User: The target is a putative arsenate reductase from Bacteroidota.

Target sequence: MIKIYHNNMCSKSRAALELLKACTTDLEVHEYITDTPDKEELTRILDMLQLKPIELIRRKEAIFEEKFKDILYTDEEWIDIMLQYPVLIERPIVVKDGKAVIGRPIERVIDLLRED

Starting binder: DEERRRLERRLRREMKKMVKNIRRQIIINGGILLNLLINDDRDPDDEDEPPPPTPEQIQDFREDIAFLSMMTVRAQFEELRRDNAPLIRALAA

This is the structural model for those sequences.
Amino acid sequence: MIKIYHNNMCSKSRAALELLKACTTDLEVHEYITDTPDKEELTRILDMLQLKPIELIRRKEAIFEEKFKDILYTDEEWIDIMLQYPVLIERPIVVKDGKAVIGRPIERVIDLLRED
Amino acid sequence: DEERRRLERRLRREMKKMVKNIRRQIIINGGILLNLLINDDRDPDDEDEPPPPTPEQIQDFREDIAFLSMMTVRAQFEELRRDNAPLIRALAA
């Protein structure tokens, strides 16, 4: 069972999706901008990625520059911020068997598929 | 007999569809990976200018293509079996 957190506006997310569709039989596509995960799901994603919340933040987004740059937030606050502004979540995120990668570069997705 | 031959023809048709799809998917996947190797597919959020690929990166690309092709074949056979399980069971009897 493989799951992708997908944003169709992102070329790398589209590339990962097409590759997974061709290479796997059980793919769940989660369009997280319109169907934002809850706090428990995002926390599990961060644990699987082995990332602190700030490390999952897309700092290049206009909203980050406008509202959140140069402010110290706790990990819990960053999680709440991503839930409120899902555009801040780095993408794509691919989950297989309790492990997750951010699919940039695409080789991370391929390496994940190689694992048992 | 007549019914067994009809089922065999139906399975053969499904296998032909699968082979066409495998071919198409391998080409699409190869194109995606080749484009990313040669011409970093620009995401508006990605501002990096990648260097030319190294010989090691080219070799990794070749290995990745081979692996993904095998994965595509496996996935398509699994889908055929799943989608045609009653037909396959009938022919195995």

All structures and binding outcomes here are computed rather than measured.

Is the binder variant F67→W/E78→L predicted to strengthen or weaken the complex?

Advisor: It is predicted to weaken it, so the starting design stays. Both changes lie in the binder's second helix, where one enlarges an aromatic ring and the other replaces an acid with a hydrophobic side chain. Neither design can be placed reliably on the target, so contacts cannot explain the loss.

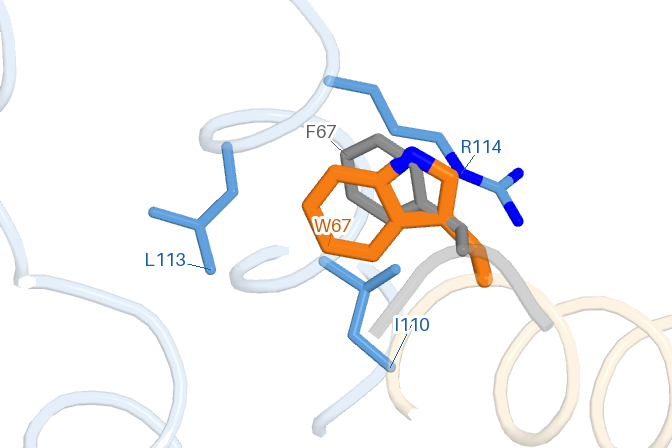
F67→W, with the old side chain in gray, the new one in orange and target residues I110, L113 and R114 in blue. Throughout, dashed lines are the polar contacts of just the one model drawn; a bond that most other predictions lack is treated as absent in the text.

User: If E47→K/F67→D were made, would predicted binding suffer?

Advisor: Yes, predicted binding suffers, and both changes are dropped. The variant reverses a charge in a binder loop and puts a small acid in place of the ring at 67. Losing hydrophobic surface may matter, but the binding geometry is uncertain and neither change is tested alone.

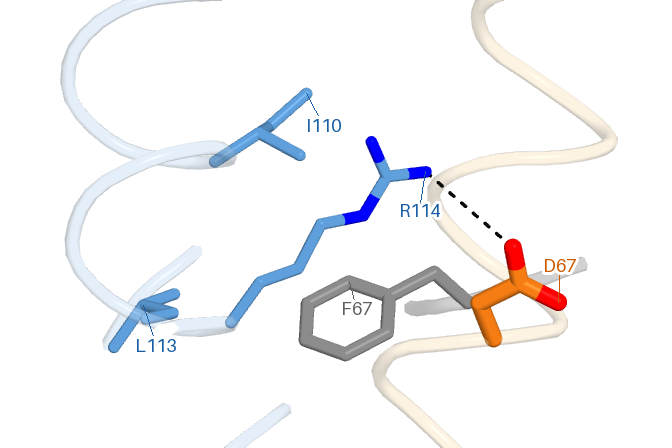
F67→D, shown with target residues I110, L113 and R114.

User: Good or bad for modelled binding: I32→S/D64→T?

Advisor: Bad, by the prediction, so the start is still the best design so far. The binder loses a hydrophobic side chain from its first helix and a negative charge from its second. With no trustworthy placement before or after, the cause remains open.

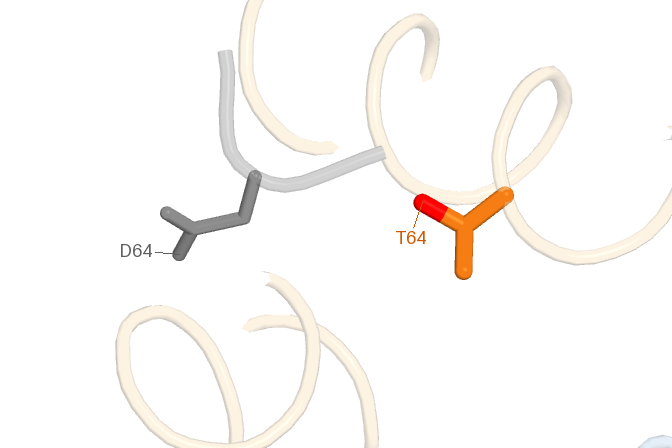
D64→T, with the old binder laid onto the new pose and no target residue near enough to draw.

User: How would you characterise the impact of D46→E on the bound state?

Advisor: The modelled bound state is about as stable as before, and the change is not kept. This binder loop residue retains its charge and grows by a methylene group. A neutral result seems reasonable for so conservative a change, though neither version has a dependable pose.

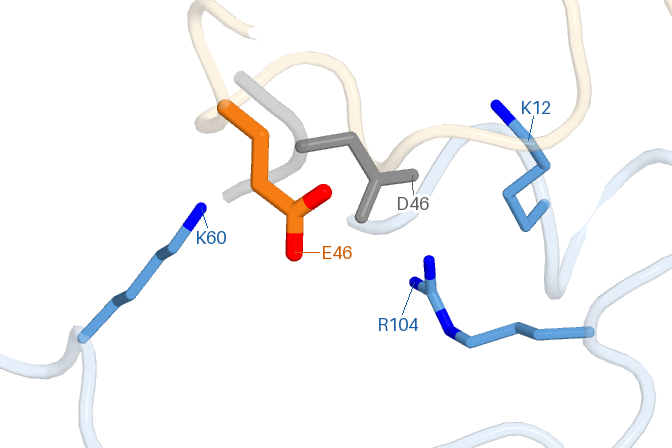
D46→E, shown with target residues K12, K60 and R104.

User: Does T72→K strengthen or weaken the predicted complex?

Advisor: It weakens the predicted complex, so the binder keeps T72. A small polar residue in the second helix becomes long and positively charged. Either size or charge could be unwelcome, but the docking is too uncertain to say.

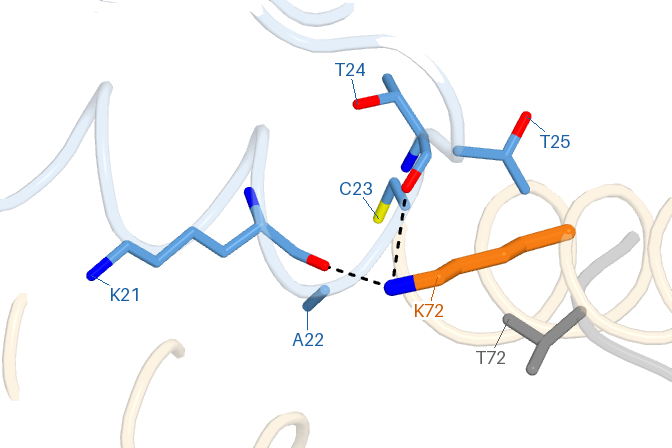
T72→K, with the old binder laid onto the new pose beside target residues K21 through T25.

User: If L36→H were made, would binding be expected to suffer?

Advisor: No, predicted binding actually improves, and this becomes the best design so far. With L36 the binder has no well-defined placement. Now H36, in the first helix, rests against target I106 and E107 and donates a hydrogen bond to E107. Histidine plausibly suits a spot where hydrophobic and acidic residues adjoin, since it offers both a flat ring for packing and polar nitrogens that leucine lacks.

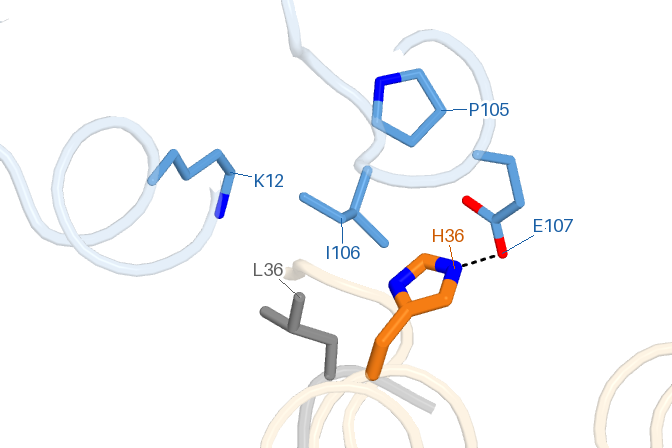
L36→H, shown with target residues K12, P105, I106 and E107.

User: Is D64→Y/A75→S good or bad for predicted binding?

Advisor: Very bad: predicted binding falls sharply, and neither change is kept. In the best design so far, binder D64 lies against target I110 and forms a salt bridge with R114, while binder A75, further along the second helix, meets target T24. The variant can no longer be placed reliably. Tyrosine cannot supply that salt bridge, and serine makes a small nonpolar contact more polar, so either could contribute.

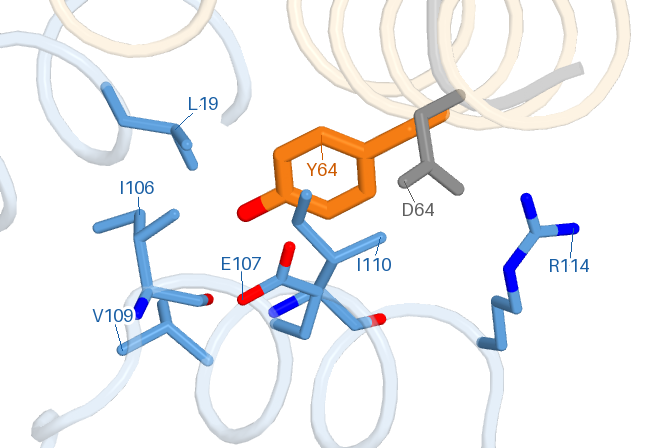
D64→Y, with the variant laid onto the earlier design's pose near target residues including E107, I110 and R114.

User: What impact does L68→F have on the bound state?

Advisor: The modelled bound state is greatly destabilised, so L68 stays. This leucine in the binder's second helix nestles among target L19, C23 and I110, whereas phenylalanine leaves no convincing pose. Both side chains are hydrophobic, which suggests that the larger, rigid ring has the wrong shape for the space.

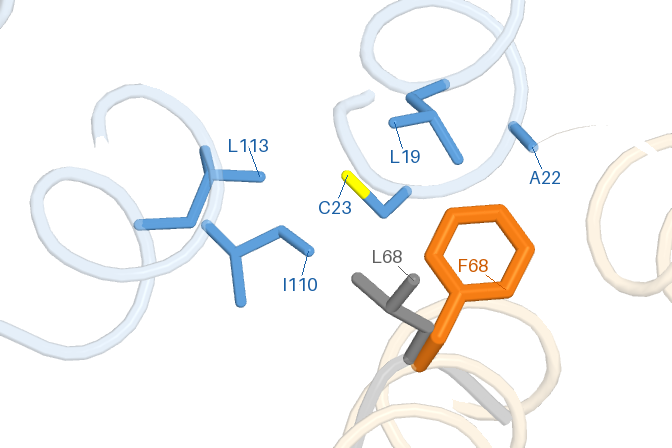
L68→F, shown with target residues L19, A22, C23, I110 and L113.

User: Does L33→M/F67→L strengthen or weaken the modelled complex?

Advisor: It weakens the modelled complex severely, and the pair is discarded. Beforehand, binder L33 in the first helix contacts target I110, and binder F67 covers target I110, L113 and R114. Afterwards the placement is uncertain. Hydrophobic character alone seems insufficient around target I110, although the loss cannot be assigned to the flexible methionine or the smaller leucine separately.

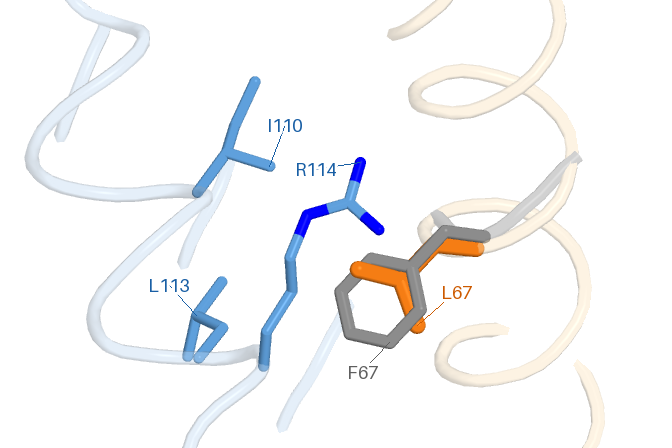
F67→L, shown with target residues I110, L113 and R114.

User: Would computed binding suffer with L68→Y?

Advisor: Yes, computed binding suffers badly, and the binder again keeps L68. The leucine's fit against target L19, C23 and I110 gives way to an unreliable pose. Tyrosine brings a hydroxyl to a nonpolar patch, but phenylalanine fares poorly without one, so ring bulk is the likelier shared problem.

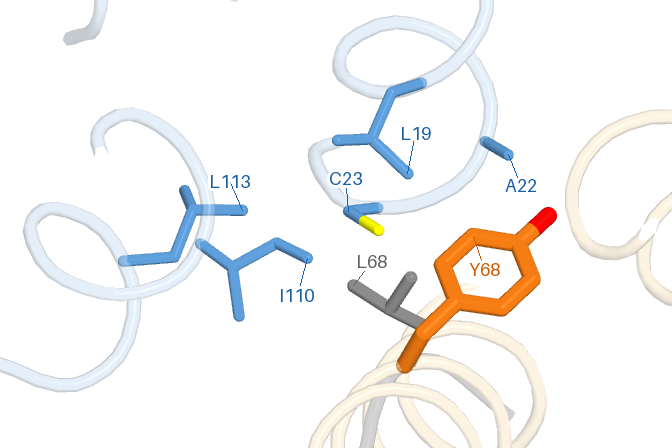
L68→Y, shown with target residues L19, A22, C23, I110 and L113.

User: Good or bad for predicted binding: I28→H?

Advisor: Neither good nor bad in the prediction, so it is not carried forward. Binder I28, in the first helix, only grazes target E18. Histidine makes fuller contact there, and neighbouring binder N29 comes to rest on target L19. The added contact brings no clear benefit, for reasons the structure leaves unexplained.

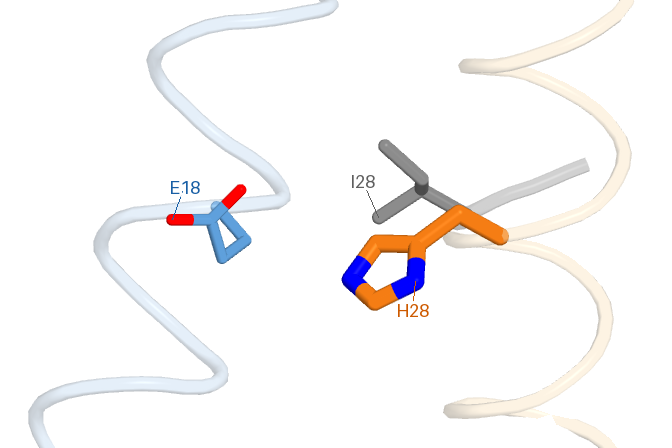
I28→H, shown with target residue E18.

User: How would you describe the effect of E79→R on the bound state?

Advisor: The bound state is predicted to be stabilised, and R79 joins H36 in the best design so far. Binder E79, in the second helix, just brushes target T25, while arginine reaches target K21, T24 and T25, still only lightly. Such faint contacts explain little. One possibility is that a positive charge suits the neighbourhood of target D26 better than a negative one.

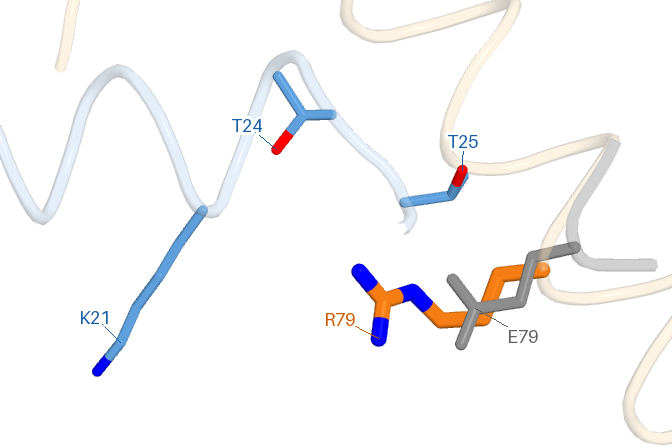
E79→R, shown with target residues K21, T24 and T25.

User: Is D60→R/T72→V expected to strengthen or weaken the complex?

Advisor: It is expected to strengthen it greatly, and both changes to the second helix are kept. Binder D60 has no lasting contact with the target. R60 lies along target E107, hydrogen bonds to its backbone and forms a salt bridge with D111, though it also nears the like charge of target R114. Binder T72 only skims target A22 and C23, whereas V72 sits against A22. Binder E78 also gains a hydrogen bond to target T25.

Arginine plausibly complements the acidic patch, and valine the nonpolar alanine, but their shares of the gain cannot be separated.

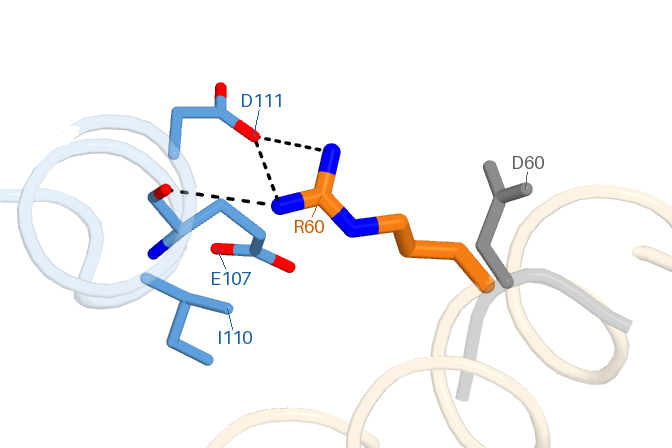
D60→R, shown with target residues E107, I110 and D111.

User: If N29→V were made, would modelled binding suffer?

Advisor: No, modelled binding improves, and V29 enters the best design so far. Binder N29, in the first helix, makes glancing contact with target E18, L19, A22 and C23. Valine grazes only A22 and C23, but binder I32 now settles against target L19. Removing a polar amide from this largely hydrophobic patch may help the surrounding side chains fit.

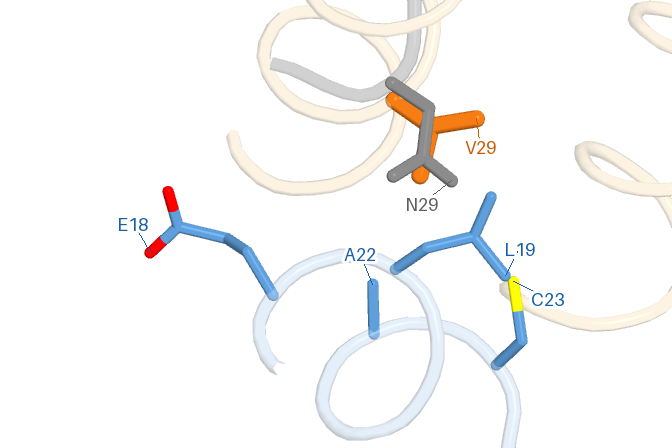
N29→V, shown with target residues E18, L19, A22 and C23.

User: Is P44→D/R81→M good or bad for computed binding?

Advisor: Neither: computed binding is about level, and the pair is not adopted. Binder P44, in a loop, has no persistent target contact, while D44 hydrogen bonds to target S11. Position 81, in the binder's second helix, makes no steady contact either way. Binder E78 also ceases to sit near the like charge of target D26. These shifts look helpful, so the contacts do not explain the flat result.

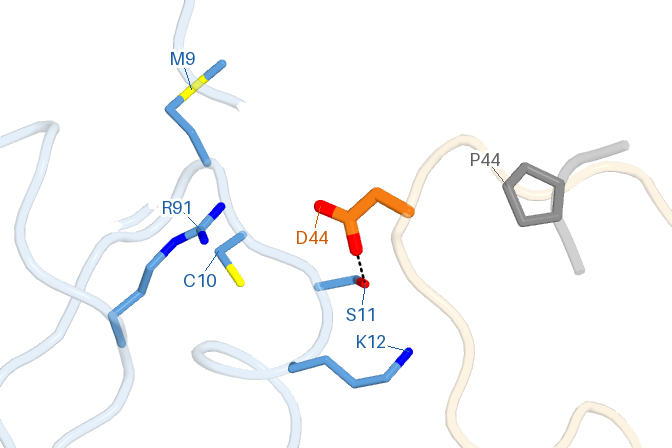
P44→D, with the old binder laid onto the new pose near target residues M9, C10, S11, K12 and R91.

User: How would you characterise the impact of R60→K/F67→Q on the bound state?

Advisor: The predicted bound state is strongly destabilised, and both changes are rejected. Binder K60 loses arginine's contacts with target E107 and its salt bridge to D111, yet remains near the positive R114. Binder Q67 touches and hydrogen bonds to target R114, but gives up phenylalanine's packing against I110 and L113. The new hydrogen bond apparently cannot repay these losses, though either change could dominate.

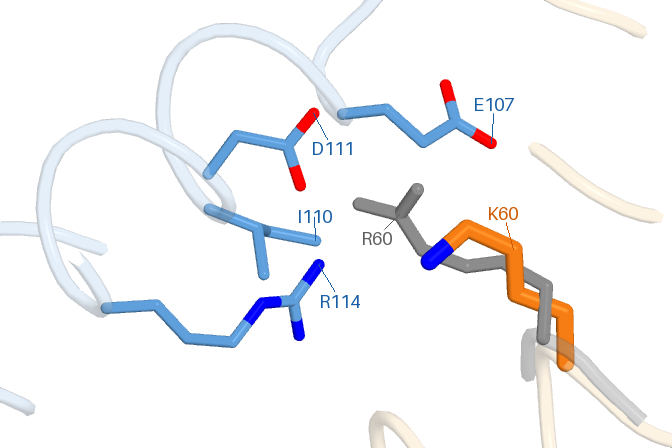
R60→K, shown with target residues E107, I110, D111 and R114.

User: Which design is best overall?

Advisor: The one carrying N29→V/L36→H/D60→R/T72→V/E79→R. It is predicted to bind far better than the start, with a confidently modelled interface.

Its sequence: DEERRRLERRLRREMKKMVKNIRRQIIIVGGILLNHLINDDRDPDDEDEPPPPTPEQIQRFREDIAFLSMMVVRAQFERLRRDNAPLIRALAA

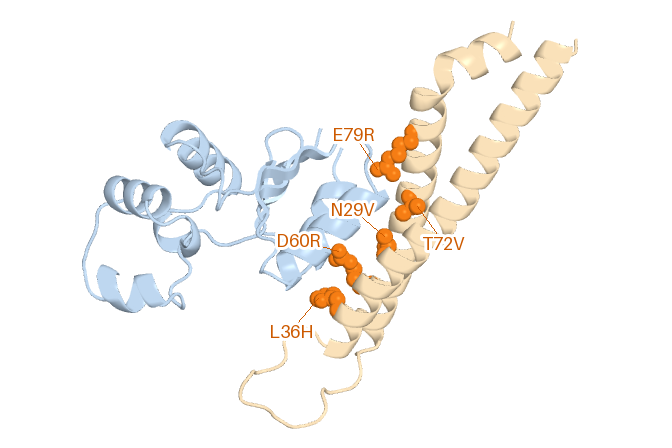
The final complex, with the target in pale blue, the binder in pale orange and side chains that differ from the start as orange spheres.

User: What does this target want from a binder?

Advisor: The predictions favor a closely fitted hydrophobic centre spanning both binder helices. Binder L68 sits among target L19, C23 and I110, binder F67 covers target I110, L113 and R114, and binder L33 also meets I110. Around them, binder I32 contacts target E18 and L19, while binder M71, V72 and A75 meet target C23, A22 and T24 respectively. Valine is preferred to asparagine at binder position 29.

At the edges, they favor complementary polar groups. On one side, binder H36 and R60 hydrogen bond to target E107, and binder R60 and D64 form salt bridges with target D111 and R114 respectively. On the other, in the final model, binder E78 hydrogen bonds to target T25, binder R79 to the backbone of target K21 and T24, and binder R82 pairs with target D26.

In the binder, the predictions argue against phenylalanine or tyrosine at 68 and lysine at 72. Every variant replacing F67 or D64 also fares worse, always alongside another change, so keeping that ring and that acid is the cautious choice.